Biochemist: The target is signal peptidase I from Paenibacillus: MLDEARIANEWMERRGGIQLPSLGRSMYPFMVEGELSSFEKLNHEEARIGEVYLFVTGAGSLVCHRLHDIHGEGSLKRYIFKGDTNIVPDEPVRKEQILGRFTGTYKRKGWIPADHWKLSILTWITLNIPLWPKMVRRYLSLRRL

The starting minibinder is: MSEEEKKEEKKYLKKLKKVFKKIGKYFKKGDLKKVAKEAKKAMKEAGMLKHQQMLFRFLVRQVGKNPDKAEEYATDFLERSGLYVRI

In silico complex, binder last:
């Protein structure tokens, strides 16, 4: 029986990075369903607010969302993630649940690194424009995306 | 994993290695038409899900860059073909 979280974690430990197909719409248009996204293992680095991370949920699913806040200290530290189009944040995440940092995505035109200016603009928008999630969700509903 | 599941996995891996090696040979010949045809055939015959096809195509491109690593990429595909990330 395959355990997606275990396999992904072992791969990250062994290889330091992984490419995963993306399914869903919560990070649209930053990440688009059907694109292959790249992640690097988070060694001793502290996660940074505004960056996008791969983590494992309590239910064992692999999720990739944006870090919006960090609460608490030491072993009580919790990372607050939210999909760019979501209104409600995910359940708080512990550090050990974070497998890696988003480093870029493979789009039709080729590799787009995480610091590409288009992705930087989308990051600024999602962090600074409160109506953006609703606008994107309406767009996706009308397009059935 | 049961002994029967391990045996079937080994058979599937052998098939994947043959496919990737054949694709590597076509890349070396510059026959991109046959690369595409063989890749499409393999995905159809294996009944690959959408996310598996995405990974498979990515690894086929890697074979084009390093045909001598074709067997490594076949093993790579098998190990993580069930993985995707929810966004």
């Amino acid at each position: 029986m395959l355990d997606e979280a275990r396999i992904a974690n072992e791969w990250m430990e062994r290889r330091g990075g992984i490419q995963l197909p993306s399914l869903g719409r919560s990070m649209y248009p930053f990440m688009v369903e059907g694109e292959l996204s790249s992640f690097e293992k988070l060694n001793h680095e502290e996660a940074r607010i505004g960056e996008v991370y791969l983590f494992v949920t309590g239910a064992g699913s692999l999720v990739c969302h944006r870090l919006h806040d960090i609460h608490g200290e030491g072993s009580l530290k919790r990372y607050i993630f939210k999909g760019d189009t979501n209104i409600v944040p995910d359940e708080p995440v512990r550090k050990e649940q974070i497998l890696g940092r988003f480093t870029g995505t493979y789009k039709r035109k080729g590799w787009i690194p995480a610091d590409h200016w288009k992705l930087s603009i989308l990051t600024w928008i999602t962090l600074n424009i409160p109506l953006w999630p609703k606008m994107v969700r309406r767009y996706l509903s009308l397009r059935r995306l | 994993m049961s002994e029967e599941e391990k045996k079937e996995e080994k058979k599937y891996l052998k098939k994947l290695k043959k496919v990737f090696k054949k694709i590597g040979k076509y890349f070396k010949k510059g026959d991109l038409k046959k690369v595409a045809k063989e890749a499409k055939k393999a995905m159809k015959e294996a009944g690959m899900l959408k996310h598996q096809q995405m990974l498979f195509r990515f690894l086929v491109r890697q074979v084009g860059k390093n045909p001598d690593k074709a067997e490594e990429y076949a093993t790579d595909f098998l190990e993580r073909s069930g993985l995707y990330v929810r966004i």

Structural biologist: Every structure and binding outcome here is a computed prediction, not a measurement.

Biochemist: Suppose E79A goes into the binder. What happens to binding?

Structural biologist: Little change is predicted. Glu79, on binder helix 4, lies against target Trp11 and forms a salt bridge with target Arg14. Alanine keeps only the tryptophan contact, so the bridge seems dispensable.

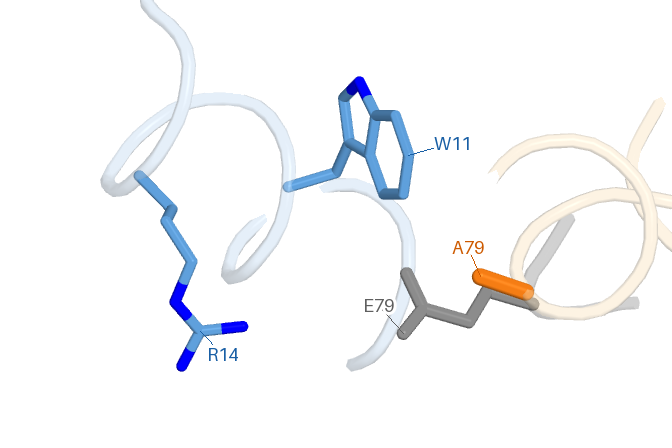
E79A, with the old side chain gray, the new one orange, and target Trp11 and Arg14 blue. In every panel, a dashed line is a polar contact in that particular model; the discussion ignores those that don't recur across predictions.

Biochemist: Does V85F leave binding intact?

Structural biologist: No, predicted binding falls sharply. Val85, on the binder's strand, nestles among target residues including Leu20, Leu54 and Val63, while its backbone pairs with target Pro21 and Leu23. The mutant has no reliable placement, suggesting the ring is too large.

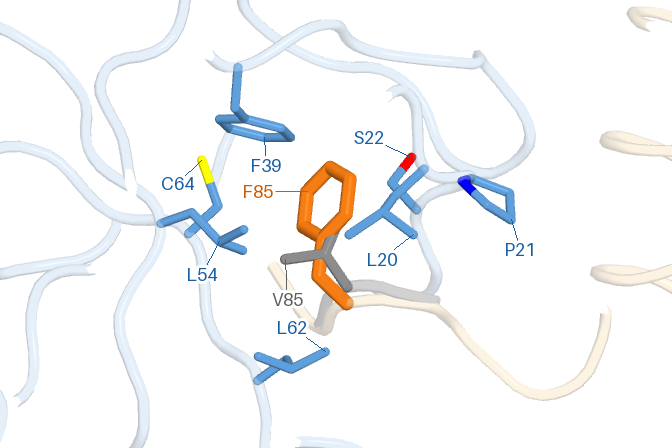
V85F among target Leu20, Phe39 and Leu54.

Biochemist: Is I87T predicted to be the better binder?

Structural biologist: No, predicted comparable. The binder's last residue, Ile87, touches target Ser22, Gly24, Met27, Met31 and Val32. Threonine keeps both methionine contacts and hydrogen-bonds to the target loop's backbone, perhaps offsetting the lost packing.

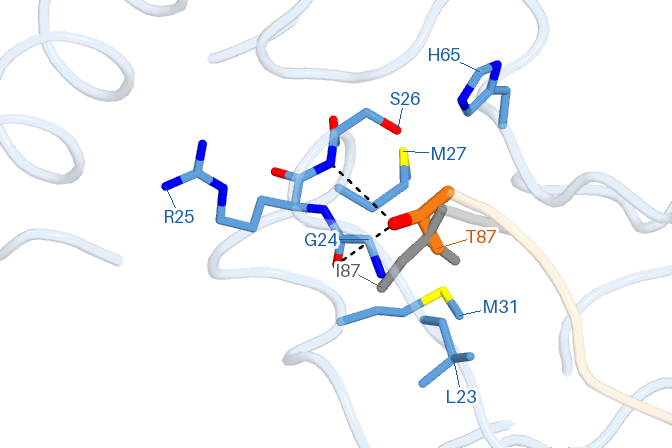
I87T beside target Gly24, Ser26, Met27 and Met31.

Biochemist: What would M54T do?

Structural biologist: It is predicted to improve binding. Met54, on binder helix 3, rests against target Pro21 and Gly34. Threonine keeps Pro21, adds target Leu36 and hydrogen-bonds to the Gly34 backbone, so its mix of methyl and hydroxyl may suit this spot. This mutant becomes the template for further swaps.

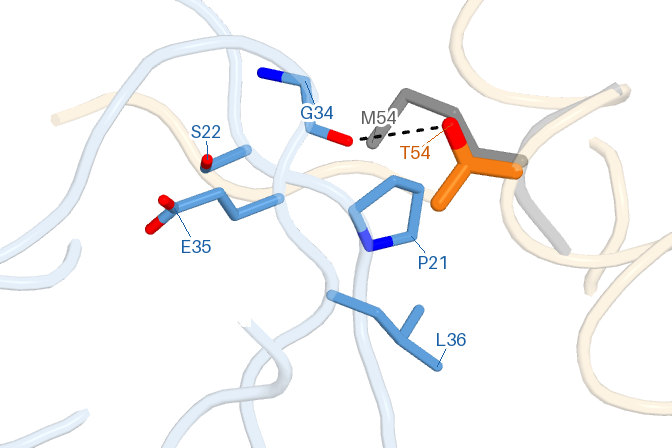
M54T near target Pro21, Gly34 and Leu36.

Biochemist: Does binding survive R86V?

Structural biologist: Yes, essentially untouched in the prediction. The swap loses binder Arg86's contact with target Ser61 but preserves the strand's backbone hydrogen bonds to target Leu62 and Cys64, which probably matter more.

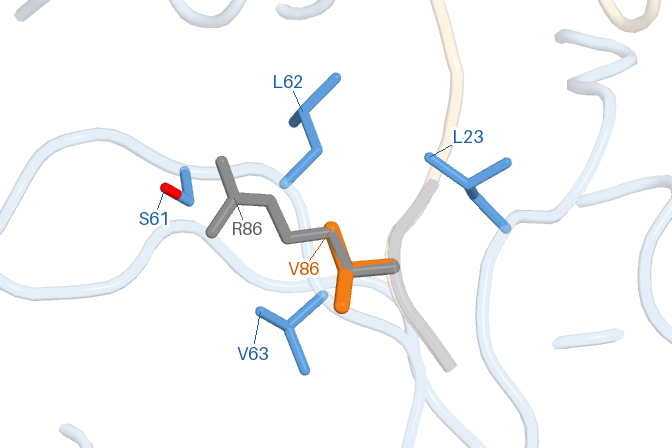
R86V alongside target Ser61 and Leu62.

Biochemist: Is I87F expected to beat the template?

Structural biologist: No, it is predicted far worse. Phenylalanine still touches the target loop but loses isoleucine's backbone hydrogen bonds to Arg25 and Ser26 there. The rigid ring may push the binder's tip out of position.

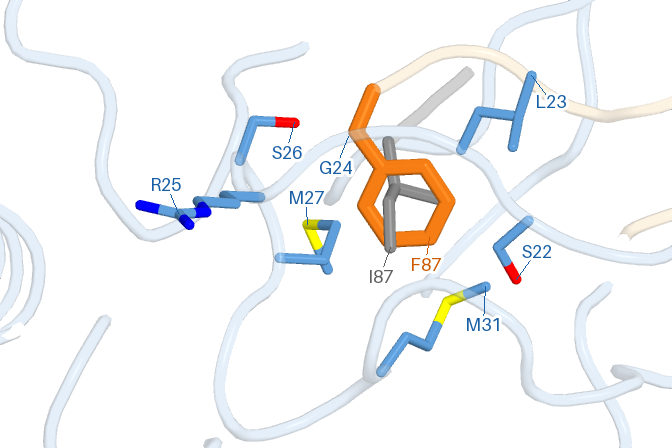
I87F with target Arg25, Ser26 and Met27.

Biochemist: Suppose the swap is V85N. What follows?

Structural biologist: Much weaker predicted binding, with no dependable bound structure. Asparagine is near valine in size, but its amide is probably costly to bury against target Leu20, Leu54 and Val63.

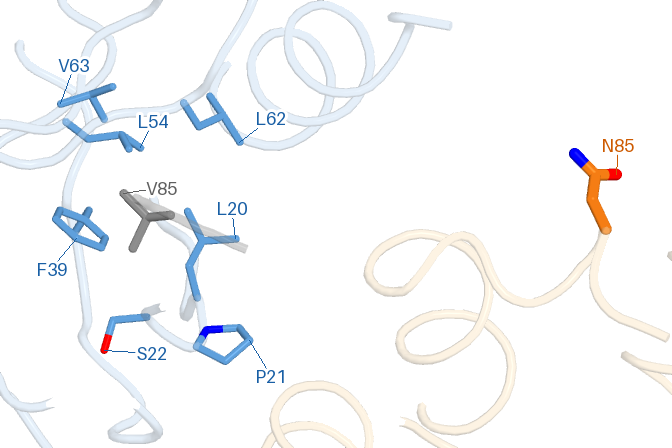
V85N laid onto the template's pose, near target Leu20, Leu54 and Val63.

Biochemist: Does R80F preserve binding?

Structural biologist: No, predicted binding is severely impaired. Arg80, on binder helix 4, lies along target Trp11 and Ile18 and hydrogen-bonds to the backbone of target Gln19. The mutant cannot be placed with confidence, so a poorly fitting ring is only a guess.

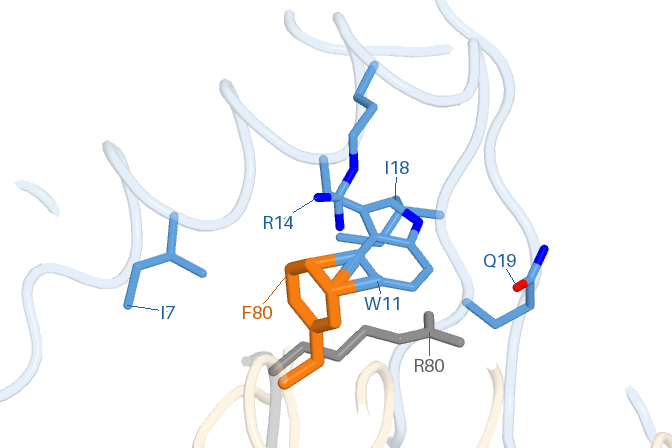
R80F near target Trp11, Ile18 and Gln19.

Biochemist: Is R80G a better binder than the template?

Structural biologist: No, predicted much worse. Glycine only grazes target Trp11 and loses Ile18 and Gln19; it may also loosen the helix. New contacts elsewhere, including a salt bridge from binder Asp76 to target Arg15, apparently cannot compensate.

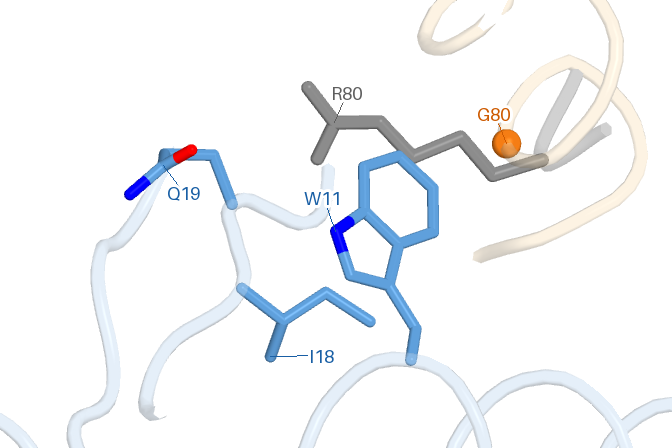
R80G facing target Trp11, Ile18 and Gln19.

Biochemist: What happens with L83V?

Structural biologist: Binding is expected to weaken. Leu83, in the loop before the binder's strand, contacts target Glu4, Ile7, Ala8 and Leu20. The shorter valine loses Ala8, suggesting that reach matters.

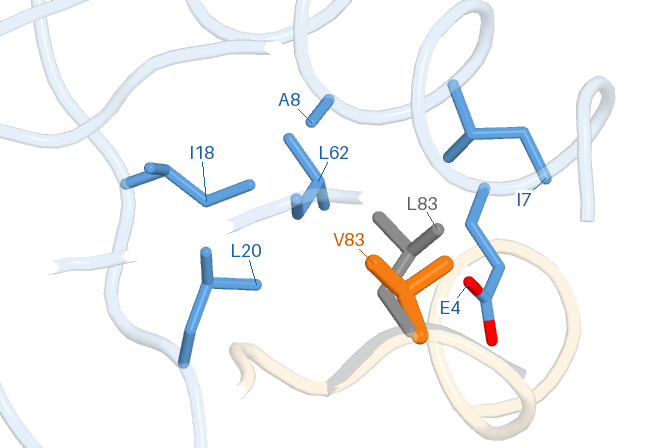
L83V among target Glu4, Ile7, Ala8 and Leu20.

Biochemist: Does H51Y leave binding intact?

Structural biologist: Yes, and it improves predicted binding. His51, on binder helix 3, touches target Pro21. Tyrosine also reaches target Leu23, plausibly covering more nonpolar surface with its larger ring. The template now carries H51Y/M54T.

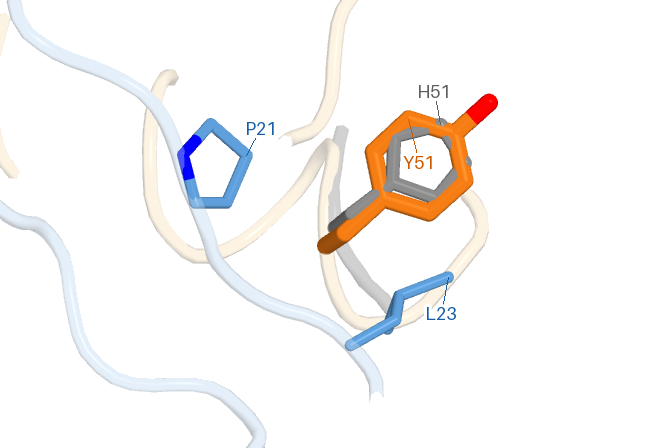
H51Y beside target Pro21 and Leu23.

Biochemist: Does L83S come out ahead of that template?

Structural biologist: No, it is predicted far behind. Serine scarcely meets the target patch that leucine covers, probably being too small and polar. Binder Arg80 also loses target Ile18, and binder Ile87 loses its backbone bond to target Ser26.

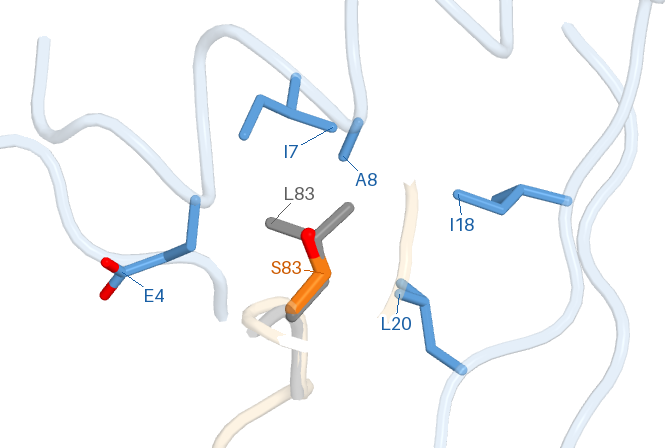
L83S near target Ile7, Ala8 and Leu20.

Biochemist: How would binding respond to I87V?

Structural biologist: Hardly at all, by prediction. Valine gives up target Val32 but keeps Met27, Met31 and the backbone pairing with that loop, which appears sufficient.

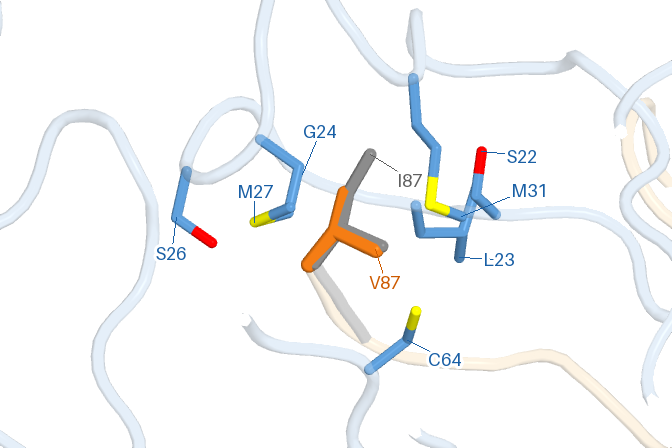
I87V beside target Ser26, Met27 and Met31.

Biochemist: Does binding hold with F56M?

Structural biologist: Yes, it is predicted essentially unchanged. Neither phenylalanine nor methionine makes lasting contact with the target from this position on binder helix 3.

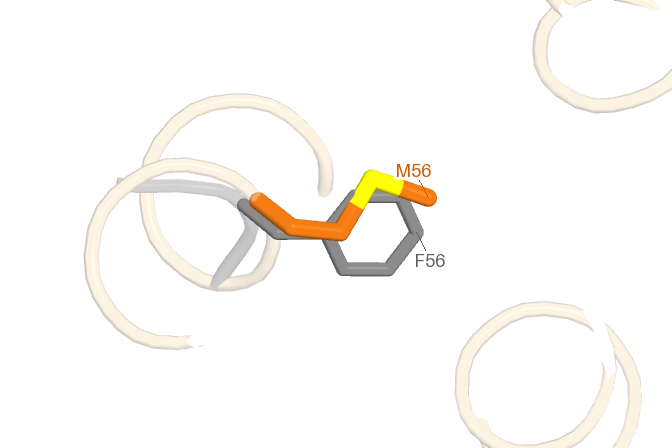
F56M, with no target residue close enough to draw.

Biochemist: Is V85H the stronger binder?

Structural biologist: No, predicted far weaker, and no convincing complex emerges. Histidine is both bulkier and more polar than valine, probably a poor match for the pocket around target Leu20 and Leu54.

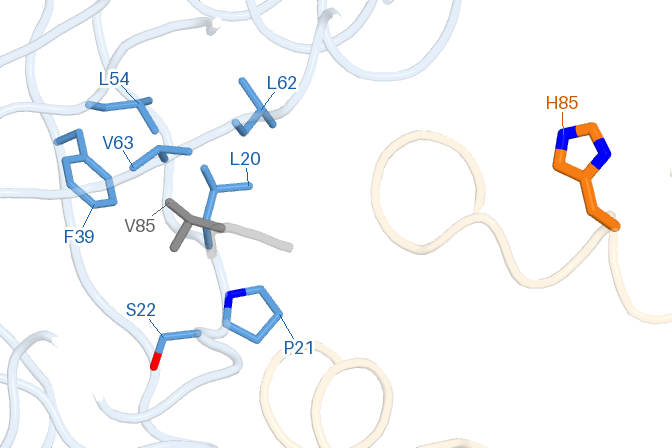
V85H laid onto the template's pose, among target Leu20, Leu54 and Val63.

Biochemist: Suppose I87M is introduced. What then?

Structural biologist: Predicted binding stays about level. Methionine retains isoleucine's contacts and adds target Glu33 without clear benefit. Its flexibility may let it preserve the backbone bonds that phenylalanine loses.

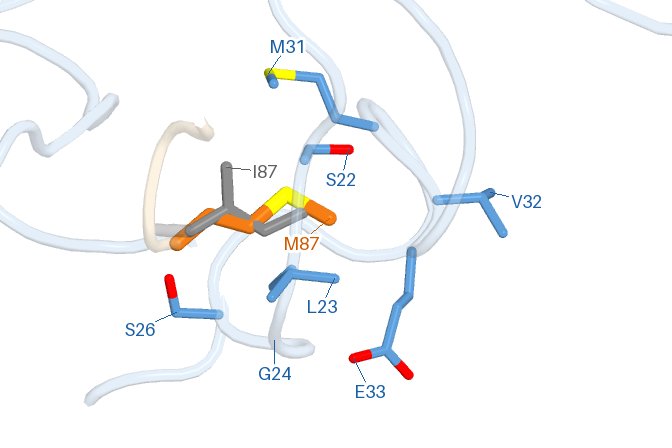
I87M near target Met31, Val32 and Glu33.

Biochemist: Is binding intact after V85S?

Structural biologist: No, the predicted loss is large, and the bound arrangement is uncertain. Serine would likely underfill valine's hydrophobic pocket while burying a hydroxyl there.

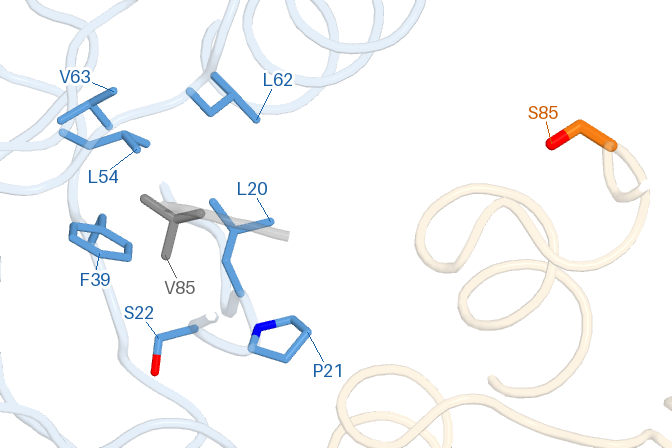
V85S laid onto the template's pose, beside target Leu20, Leu54 and Val63.

Biochemist: Is R80A predicted to bind better?

Structural biologist: No, predicted worse. Alanine keeps arginine's contact with target Trp11 but loses Ile18 and the hydrogen bonds to Gln19. Its methyl group and preference for helices may explain why the drop is milder than with glycine.

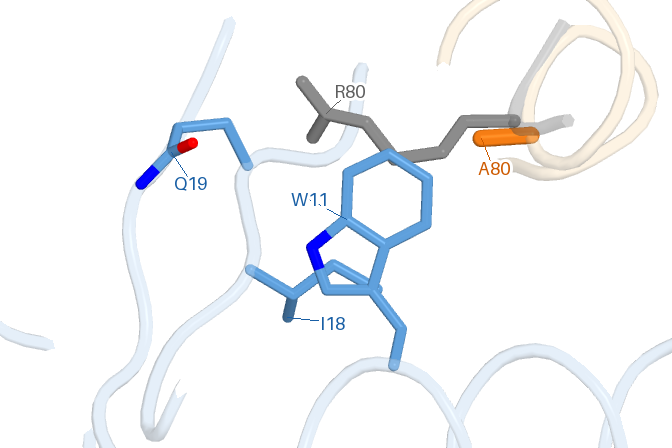
R80A opposite target Trp11, Ile18 and Gln19.

Biochemist: What would R80L do to binding?

Structural biologist: It is expected to improve it, and this mutant becomes the template. Leucine holds target Trp11 and Ile18 without arginine's hydrogen bonds to Gln19. That suggests the position depends on aliphatic packing, with glycine and alanine too short and phenylalanine perhaps unsuitable in shape.

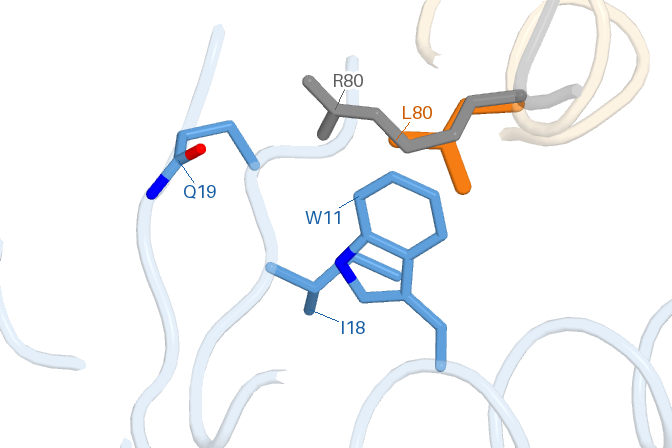
R80L with target Trp11, Ile18 and Gln19.

Biochemist: Which design ranks best overall?

Structural biologist: H51Y/M54T/R80L, which has a confidently modelled interface and is predicted to bind far better than the start: MSEEEKKEEKKYLKKLKKVFKKIGKYFKKGDLKKVAKEAKKAMKEAGMLKYQQTLFRFLVRQVGKNPDKAEEYATDFLELSGLYVRI

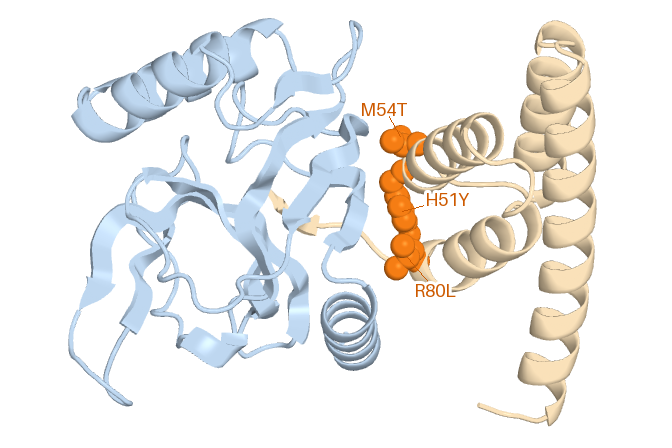
The final complex, with the target pale blue, the binder pale orange and the H51Y/M54T/R80L side chains as orange spheres.

Biochemist: So what does this target want from a binder?

Structural biologist: The predictions favor a terminal strand whose backbone pairs with target Pro21, Leu23, Arg25, Ser26, Leu62 and Cys64, anchored by a compact, hydrophobic valine at binder position 85. Aromatic or polar replacements there fare very badly. Binder position 86 tolerates valine, and 87 accepts isoleucine, valine, threonine or methionine, but not phenylalanine.

Around that strand, they favor leucine at binder positions 80 and 83, covering target Trp11, Ile18, Ile7 and Leu20. Short side chains are best avoided at both, as is phenylalanine at 80. On binder helix 3, they prefer tyrosine at 51, spanning target Pro21 and Leu23, and threonine at 54, where it can both touch target Leu36 and hydrogen-bond to the backbone of target Gly34.